# Fitting a minibinder to a charged zinc finger protein

How does a small protein grip a surface whose side chains are mostly comfortable in water? This site, on a DksA/TraR C4-type zinc finger domain-containing protein from Vibrio, scatters a few hydrophobic groups among acids, bases and amides. A binder must compensate for the water it strips from them.

The target sequence: MKHLARIEVAISEKKESLKSLEEKYKSLDINDCTDQLDRSQVNEERDRIQALINQKNASLIQCERVKVFLSSNPDFDDCCLECGEELNLNRLEKFPEKLRCIDCEK

The starting binder, 87 residues long: NSPFERLEERLKELGKKVFYELKAKGLKEKADYLITNFYERLENAPSRDTEYVRNEMMDFMAEGIMNAAGLKSAEEGRKILDALAAQ

Co-folded model of the target and the binder:
Amino acid sequence: MKHLARIEVAISEKKESLKSLEEKYKSLDINDCTDQLDRSQVNEERDRIQALINQKNASLIQCERVKVFLSSNPDFDDCCLECGEELNLNRLEKFPEKLRCIDCEK
Amino acid sequence: NSPFERLEERLKELGKKVFYELKAKGLKEKADYLITNFYERLENAPSRDTEYVRNEMMDFMAEGIMNAAGLKSAEEGRKILDALAAQ
């Protein structure tokens, strides 16, 4: 139950971050640049933002999968799904989508 | 893979080496804390400049090792870090 609330907050935060990143990406129009140096800098920033968007999307997908899992497993006890050791609380808070401990994570 | 993606892989591998080193010294909780924060910082890096990110992440880890293991200085933490990175 408590972790379901953490995952729902994480999903909401990632959706807001994605919305902000997508708006920033759209605001960077290379055709508005009047200088080749400015165009190069805008292209680098667009590439950086696209990479962040891709990362956030992948993380969001994983959060949604964890939400489904927690909804189907209300008895989840905050233990690693692979080894059964208690998951570190700081890790659960920062990476709520990761239900495997550092030892077992790829 | 891009140069940044290769750096990211190497830093993640280094993170696991540090984790195992600290765990072997009986410092599992501190290792968990440090490596979790290391990965969070890497994921949220404000730049994709490989030299800048590498330097920032290595400094963060060296200080983290100092704090986790109770070393006298970040330089002692850096010695451990460099030895692990060379493996």

Every structure and binding effect here is computed, not measured. Each mutant is built on the running best, initially the starting binder.

## The second helix and its neighbors

E43V and N44F make the end of the binder's second helix hydrophobic. Glu43 hydrogen-bonds to the target's Gln55, while Asn44 grazes target Lys56. Assessed in the model, this mutant badly underperforms the running best. No reliable bound structure emerges, though losing the glutamate's hydrogen bonding is a plausible cost.

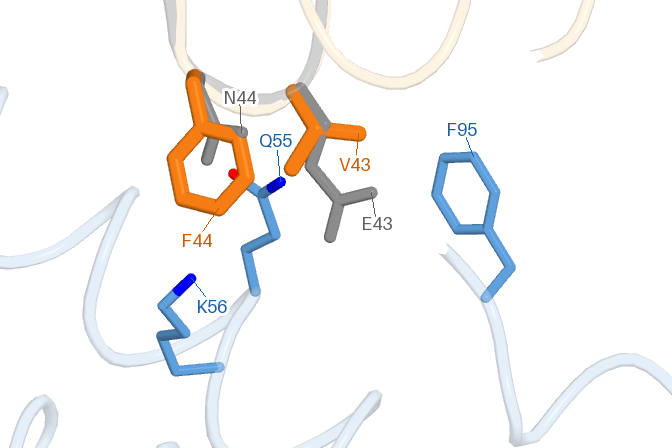
E43V and N44F overlaid on the earlier pose near target Gln55, Lys56 and Phe95, with old side chains gray, new ones orange and target residues blue. Each close-up shows one of several predicted models, with close polar atoms joined by dashes; the text follows the consensus of the predictions, so the two can differ.

Y33E and N37K put charges around target Asn90, which Tyr33 rests against and Asn37 hydrogen-bonds to. With both installed, the binder is predicted to be far inferior. Its placement is uncertain, and either edit could be responsible.

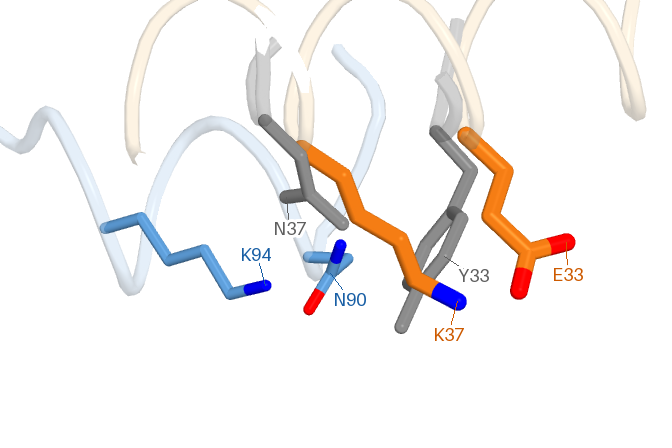
Y33E and N37K beside target Asn90 and Lys94.

K28I replaces a lysine that only brushes target Glu85. The prediction is a large regression from the running best. So faint a contact does not explain it, and the mutant has no dependable pose to inspect.

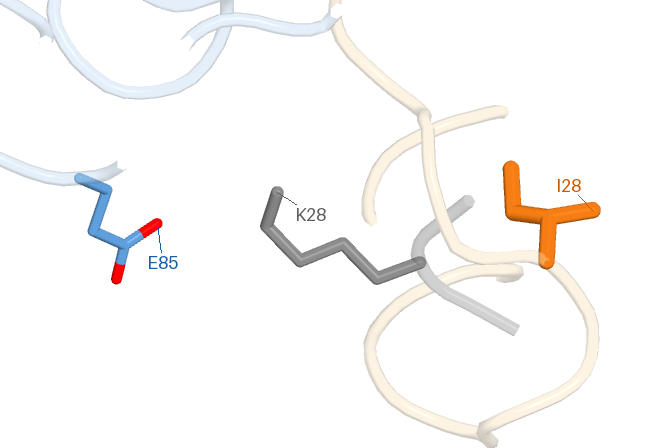
K28I overlaid on the earlier pose near target Glu85.

Y33Q exchanges the ring lying against target Asn90 for a flexible amide. Carrying it, the binder is predicted to be weaker than the running best. Its contacts are unresolved, but glutamine may give up the ring's packing without finding a substitute.

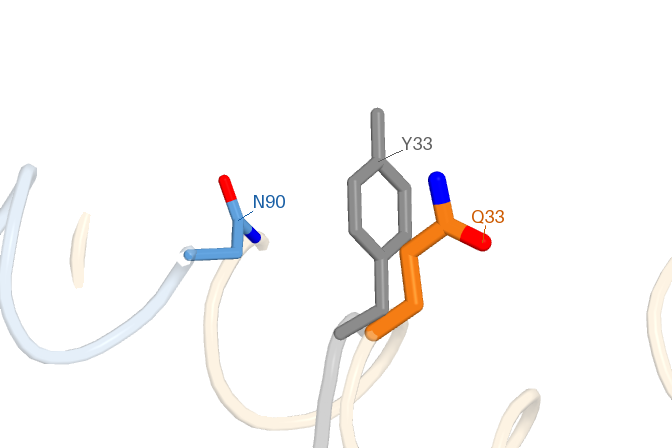
Y33Q beside target Asn90.

T36E and Y39N alter the center of the interface. Thr36 nestles among the target's Asn90, Arg91, Lys94 and Phe95, and Tyr39 leans on that same phenylalanine. Given these edits, the mutant is expected to fall far short of the running best. It finds no convincing pose, perhaps because more polar side chains cover the target's ring poorly.

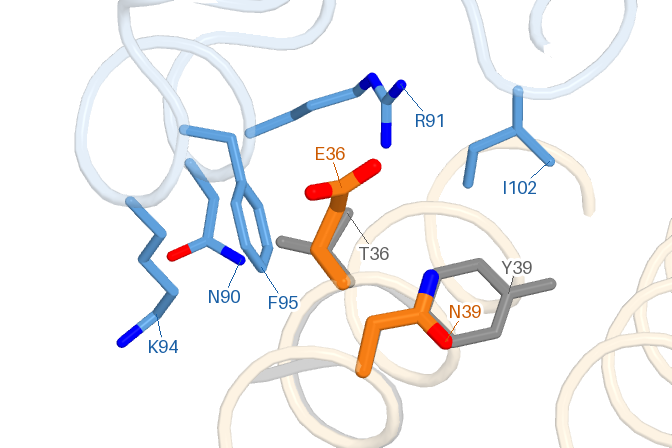
T36E and Y39N overlaid on the earlier pose near target Asn90, Arg91, Lys94 and Phe95.

E40D shortens the acid that forms a salt bridge with target Lys94, and E43H replaces the partner of target Gln55. In the computed comparison, the pair underperforms the running best. Without a trustworthy structure or separate mutants, neither edit can be blamed.

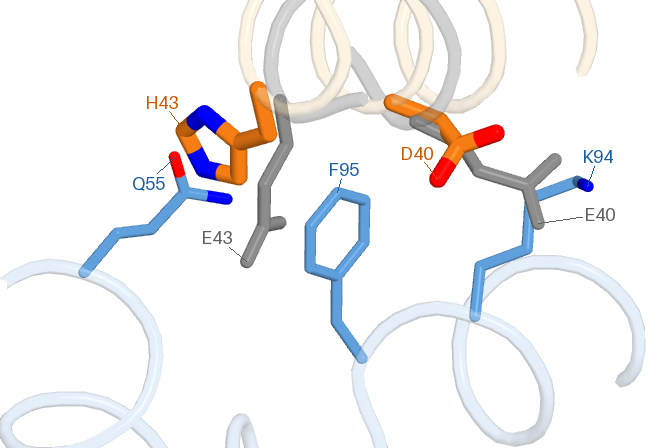
E40D and E43H near target Gln55, Lys94 and Phe95.

K16L removes a first-helix amine that hydrogen-bonds to the backbone of target Glu105, while Y33F takes the hydroxyl off the ring beside target Asn90. With these installed, the model predicts a much poorer binder. The geometry is unclear, but leucine's side chain cannot make lysine's bond, which may contribute.

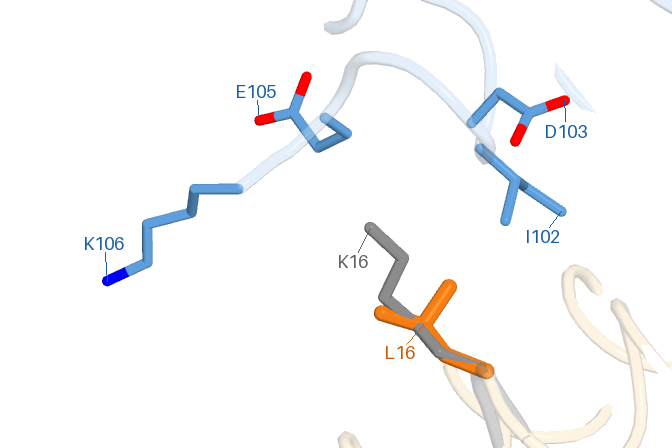
K16L overlaid on the earlier pose near target Glu105 and Lys106.

N37Y and E40Q change the residues that hydrogen-bond to target Asn90 and pair with target Lys94. The computed result is a steep step down from the running best. No clear binding mode appears, and added bulk or lost charge could each matter.

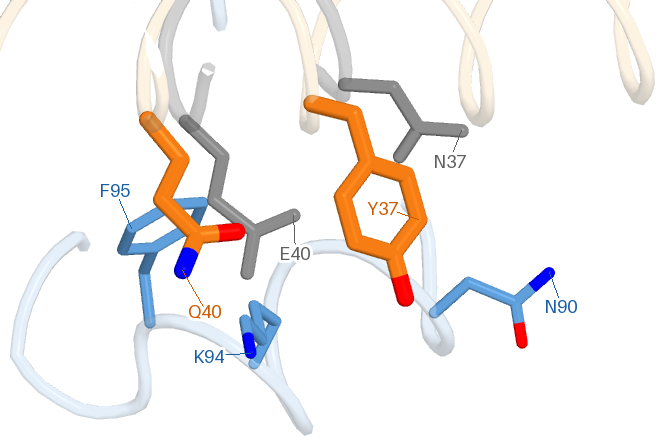
N37Y and E40Q near target Asn90, Lys94 and Phe95.

N37H and E43D reshape the hydrogen-bonding partners of target Asn90 and Gln55. Carrying both, the binder is modelled as far weaker, with no settled pose. Staying polar may be insufficient, since hydrogen bonds also depend on reach and angle.

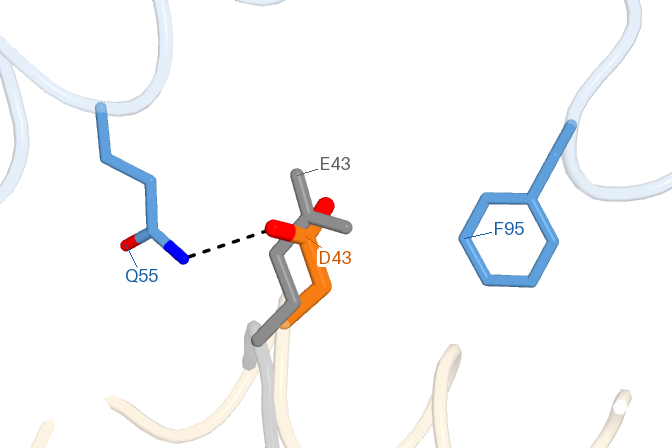
E43D near target Gln55 and Phe95.

F19Y adds a hydroxyl to the ring touching target Ile102, and T36D puts an acid in threonine's niche by target Arg91 and Phe95. Given this pair, the mutant is expected to trail the running best by a wide margin. Its contacts cannot be assigned, but burying either new group could be costly. The starting binder remains the running best.

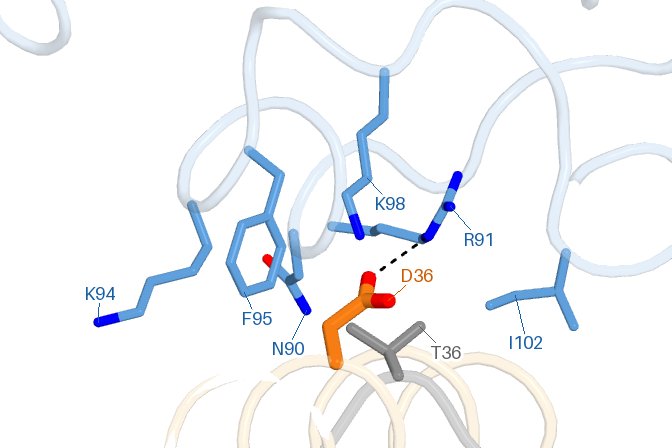
T36D among target Asn90, Arg91, Lys94 and Phe95.

## The first helix, opposite target Ile102 and Asp103

Y20R replaces a tyrosine that hydrogen-bonds to target Asp103. Assessed computationally, the mutant greatly outperforms the running best, and the edit is carried forward. Arg20 forms a salt bridge with that aspartate, and binder Lys23 gains one with target Glu85. Better charge pairing probably outweighs the loss of the contacts that Tyr33 and Asn37 make with target Asn90.

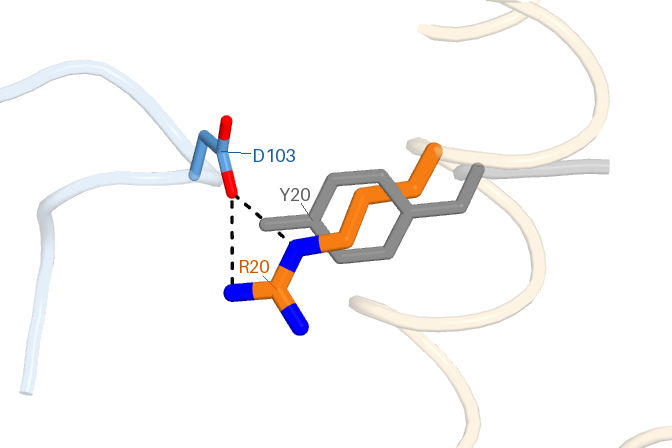
Y20R beside target Asp103.

F19E puts an acid in place of the ring that now covers target Ile102 and Asp103. With it installed, the binder is expected to prove far inferior to the running best. No pose is reliable, but glutamate likely sacrifices hydrophobic packing while bringing like charges together.

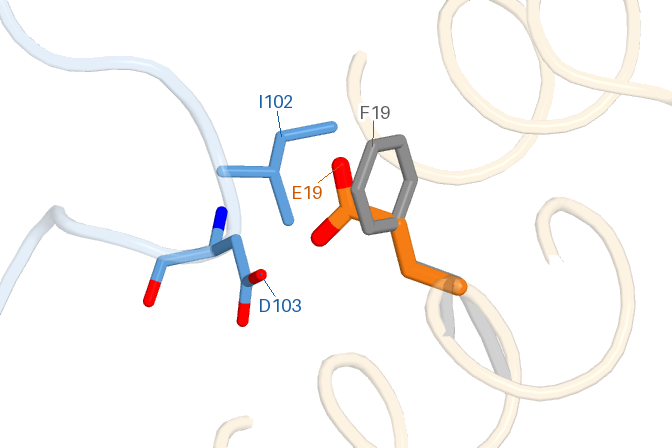
F19E overlaid on the earlier pose near target Ile102 and Asp103.

## Around target Asn88 and Arg91

Y33N and S47G change residues with only glancing contacts: Tyr33 with target Asn90, and the loop's Ser47 with target Arg48. The prediction is an improvement on the running best, so both stay. Asn33 hydrogen-bonds to target Asn88 and Asn37 regains its bond to target Asn90. Gly47 merely skims the target, and the binder's own Arg48 loses its packing against target Arg48 and Ala51. The added hydrogen bonds may explain the gain, though glycine's contribution cannot be separated.

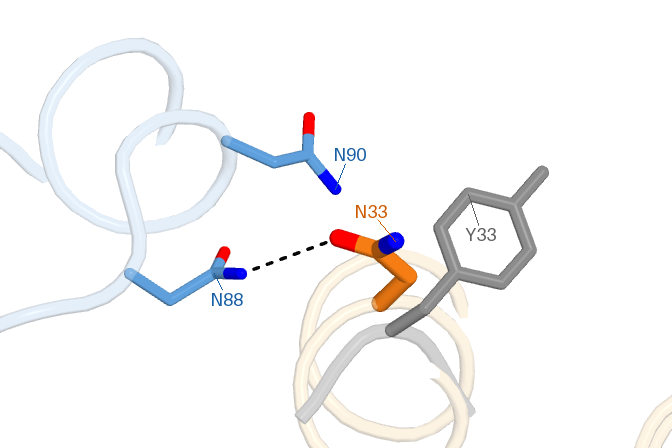
Y33N near target Asn88 and Asn90.

D32E lengthens the acid lying against target Asn88, and T36S removes a methyl group from the central niche by target Phe95. Carrying these, the binder is predicted to be much weaker than the running best. Glu32 adds a hydrogen bond to target Asn88, but Ser36 keeps only its contact with target Arg91. Lys28 replaces Lys23 as the partner of target Glu85, and Arg20 loses a bond to the backbone of target Asp103. An underfilled niche is one likely cost.

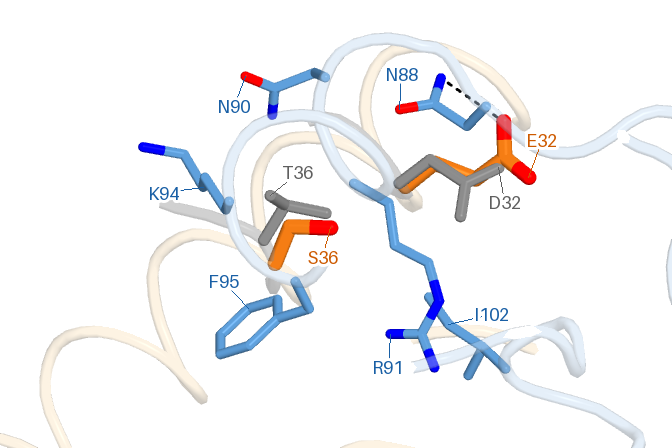
D32E and T36S near target Asn88, Arg91 and Phe95.

D32E and T36D revisit the same contacts, at target Asn88 and the central niche. Given both, the mutant is expected to fall far below the running best. Yet Glu32 again bonds to target Asn88, and Asp36 touches target Phe95 and forms a salt bridge with target Arg91. Binder Lys28 and Pro46 gain contacts too, while Asn33 and Asn37 lose their hydrogen bonds. A new ion pair may not repay the cost of burying charge, although the shared D32E could be hurting both mutants.

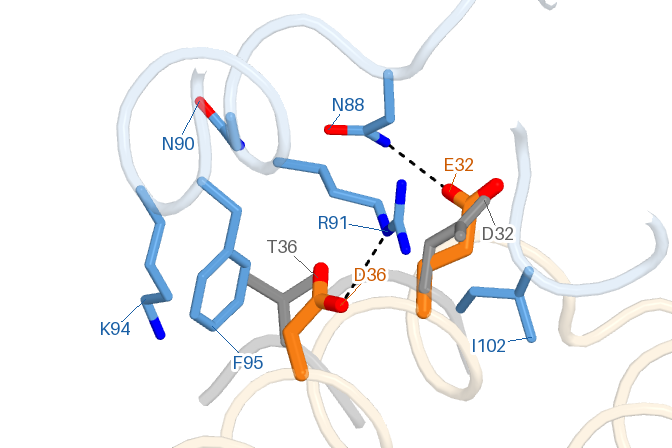
D32E and T36D near target Asn88, Asn90, Arg91 and Phe95.

## The binder's loop and the helices before it

E40D shortens the acid paired with target Lys94, while R48M replaces a binder arginine that grazes the target's Arg48. Assessed together, they are predicted to outperform the running best, and both are kept. Asp40 retains the salt bridge and packing, and Met48 remains peripheral. Binder Pro46 now settles against target Ala51, Leu52 and Gln55. Removing repulsion between the arginines may let the loop approach, but neither edit is tested alone, and E40D also appears in an earlier losing pair.

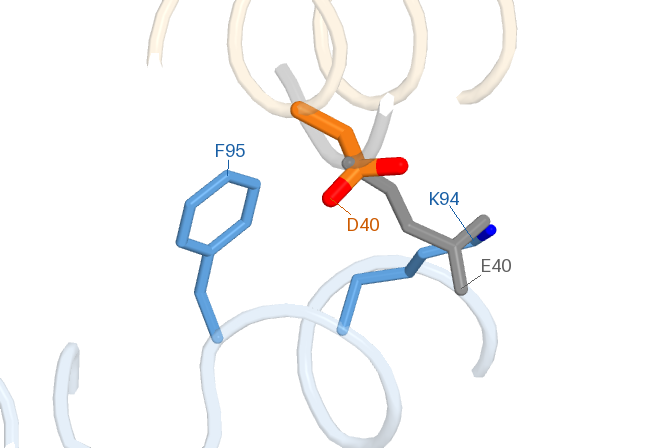
E40D beside target Lys94 and Phe95.

F19V shrinks the side chain covering target Ile102 and Asp103, and N44D adds charge to a residue just touching target Leu52. With these installed, the binder is modelled as greatly inferior. Asp44 makes a backbone hydrogen bond with target Arg48 and Tyr39 reaches target Ile102, but Val19 scarcely meets that isoleucine. Arg20 and Lys23 both lose their salt bridges, suggesting that phenylalanine helps seat the first helix.

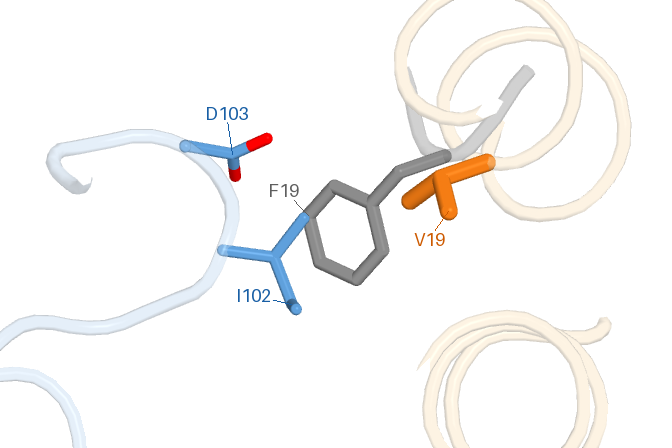
F19V near target Ile102 and Asp103.

## What the target wants

The best design overall carries Y20R, Y33N, E40D, S47G and R48M. It is predicted to bind far better than the start, with a confidently modelled interface.

Its sequence: NSPFERLEERLKELGKKVFRELKAKGLKEKADNLITNFYDRLENAPGMDTEYVRNEMMDFMAEGIMNAAGLKSAEEGRKILDALAAQ

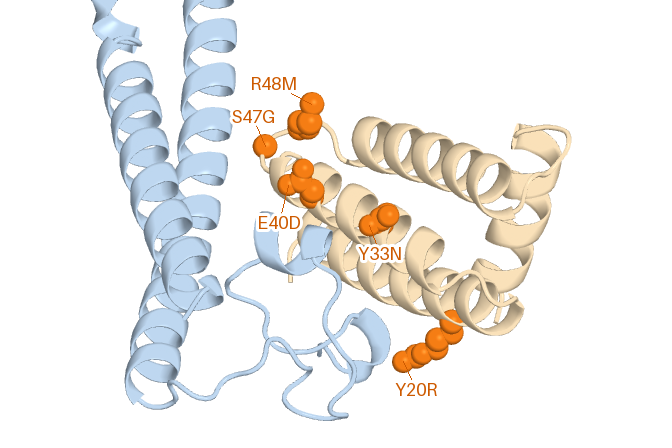
The final complex, with the target pale blue, the binder pale orange and side chains that differ from the start as orange spheres.

On the binder's first helix, the predictions favor a hydrophobic ring flanked by positive charges. Phe19 covers target Ile102, Arg20 pairs with target Asp103, Lys23 pairs with target Glu85, and Lys16 reaches the backbone of target Glu105. Single edits directly support the choices at positions 19 and 20.

On the second helix, they favor Thr36 and Tyr39 against target Phe95, short amides at 33 and 37 for target Asn88 and Asn90, an acid at 40 for target Lys94, and Glu43 for target Gln55. In the loop, Pro46 supplies nonpolar packing, followed by uncharged residues at 47 and 48. These preferences rest mostly on paired edits and modelled contacts, so they are less certain.

The predictions argue against shrinking or charging position 19, putting serine or an acid at 36, lengthening Asp32, or exchanging Lys28 for isoleucine. Extra polar contacts appear to be worth little when they cost the central packing or the bonds already in place.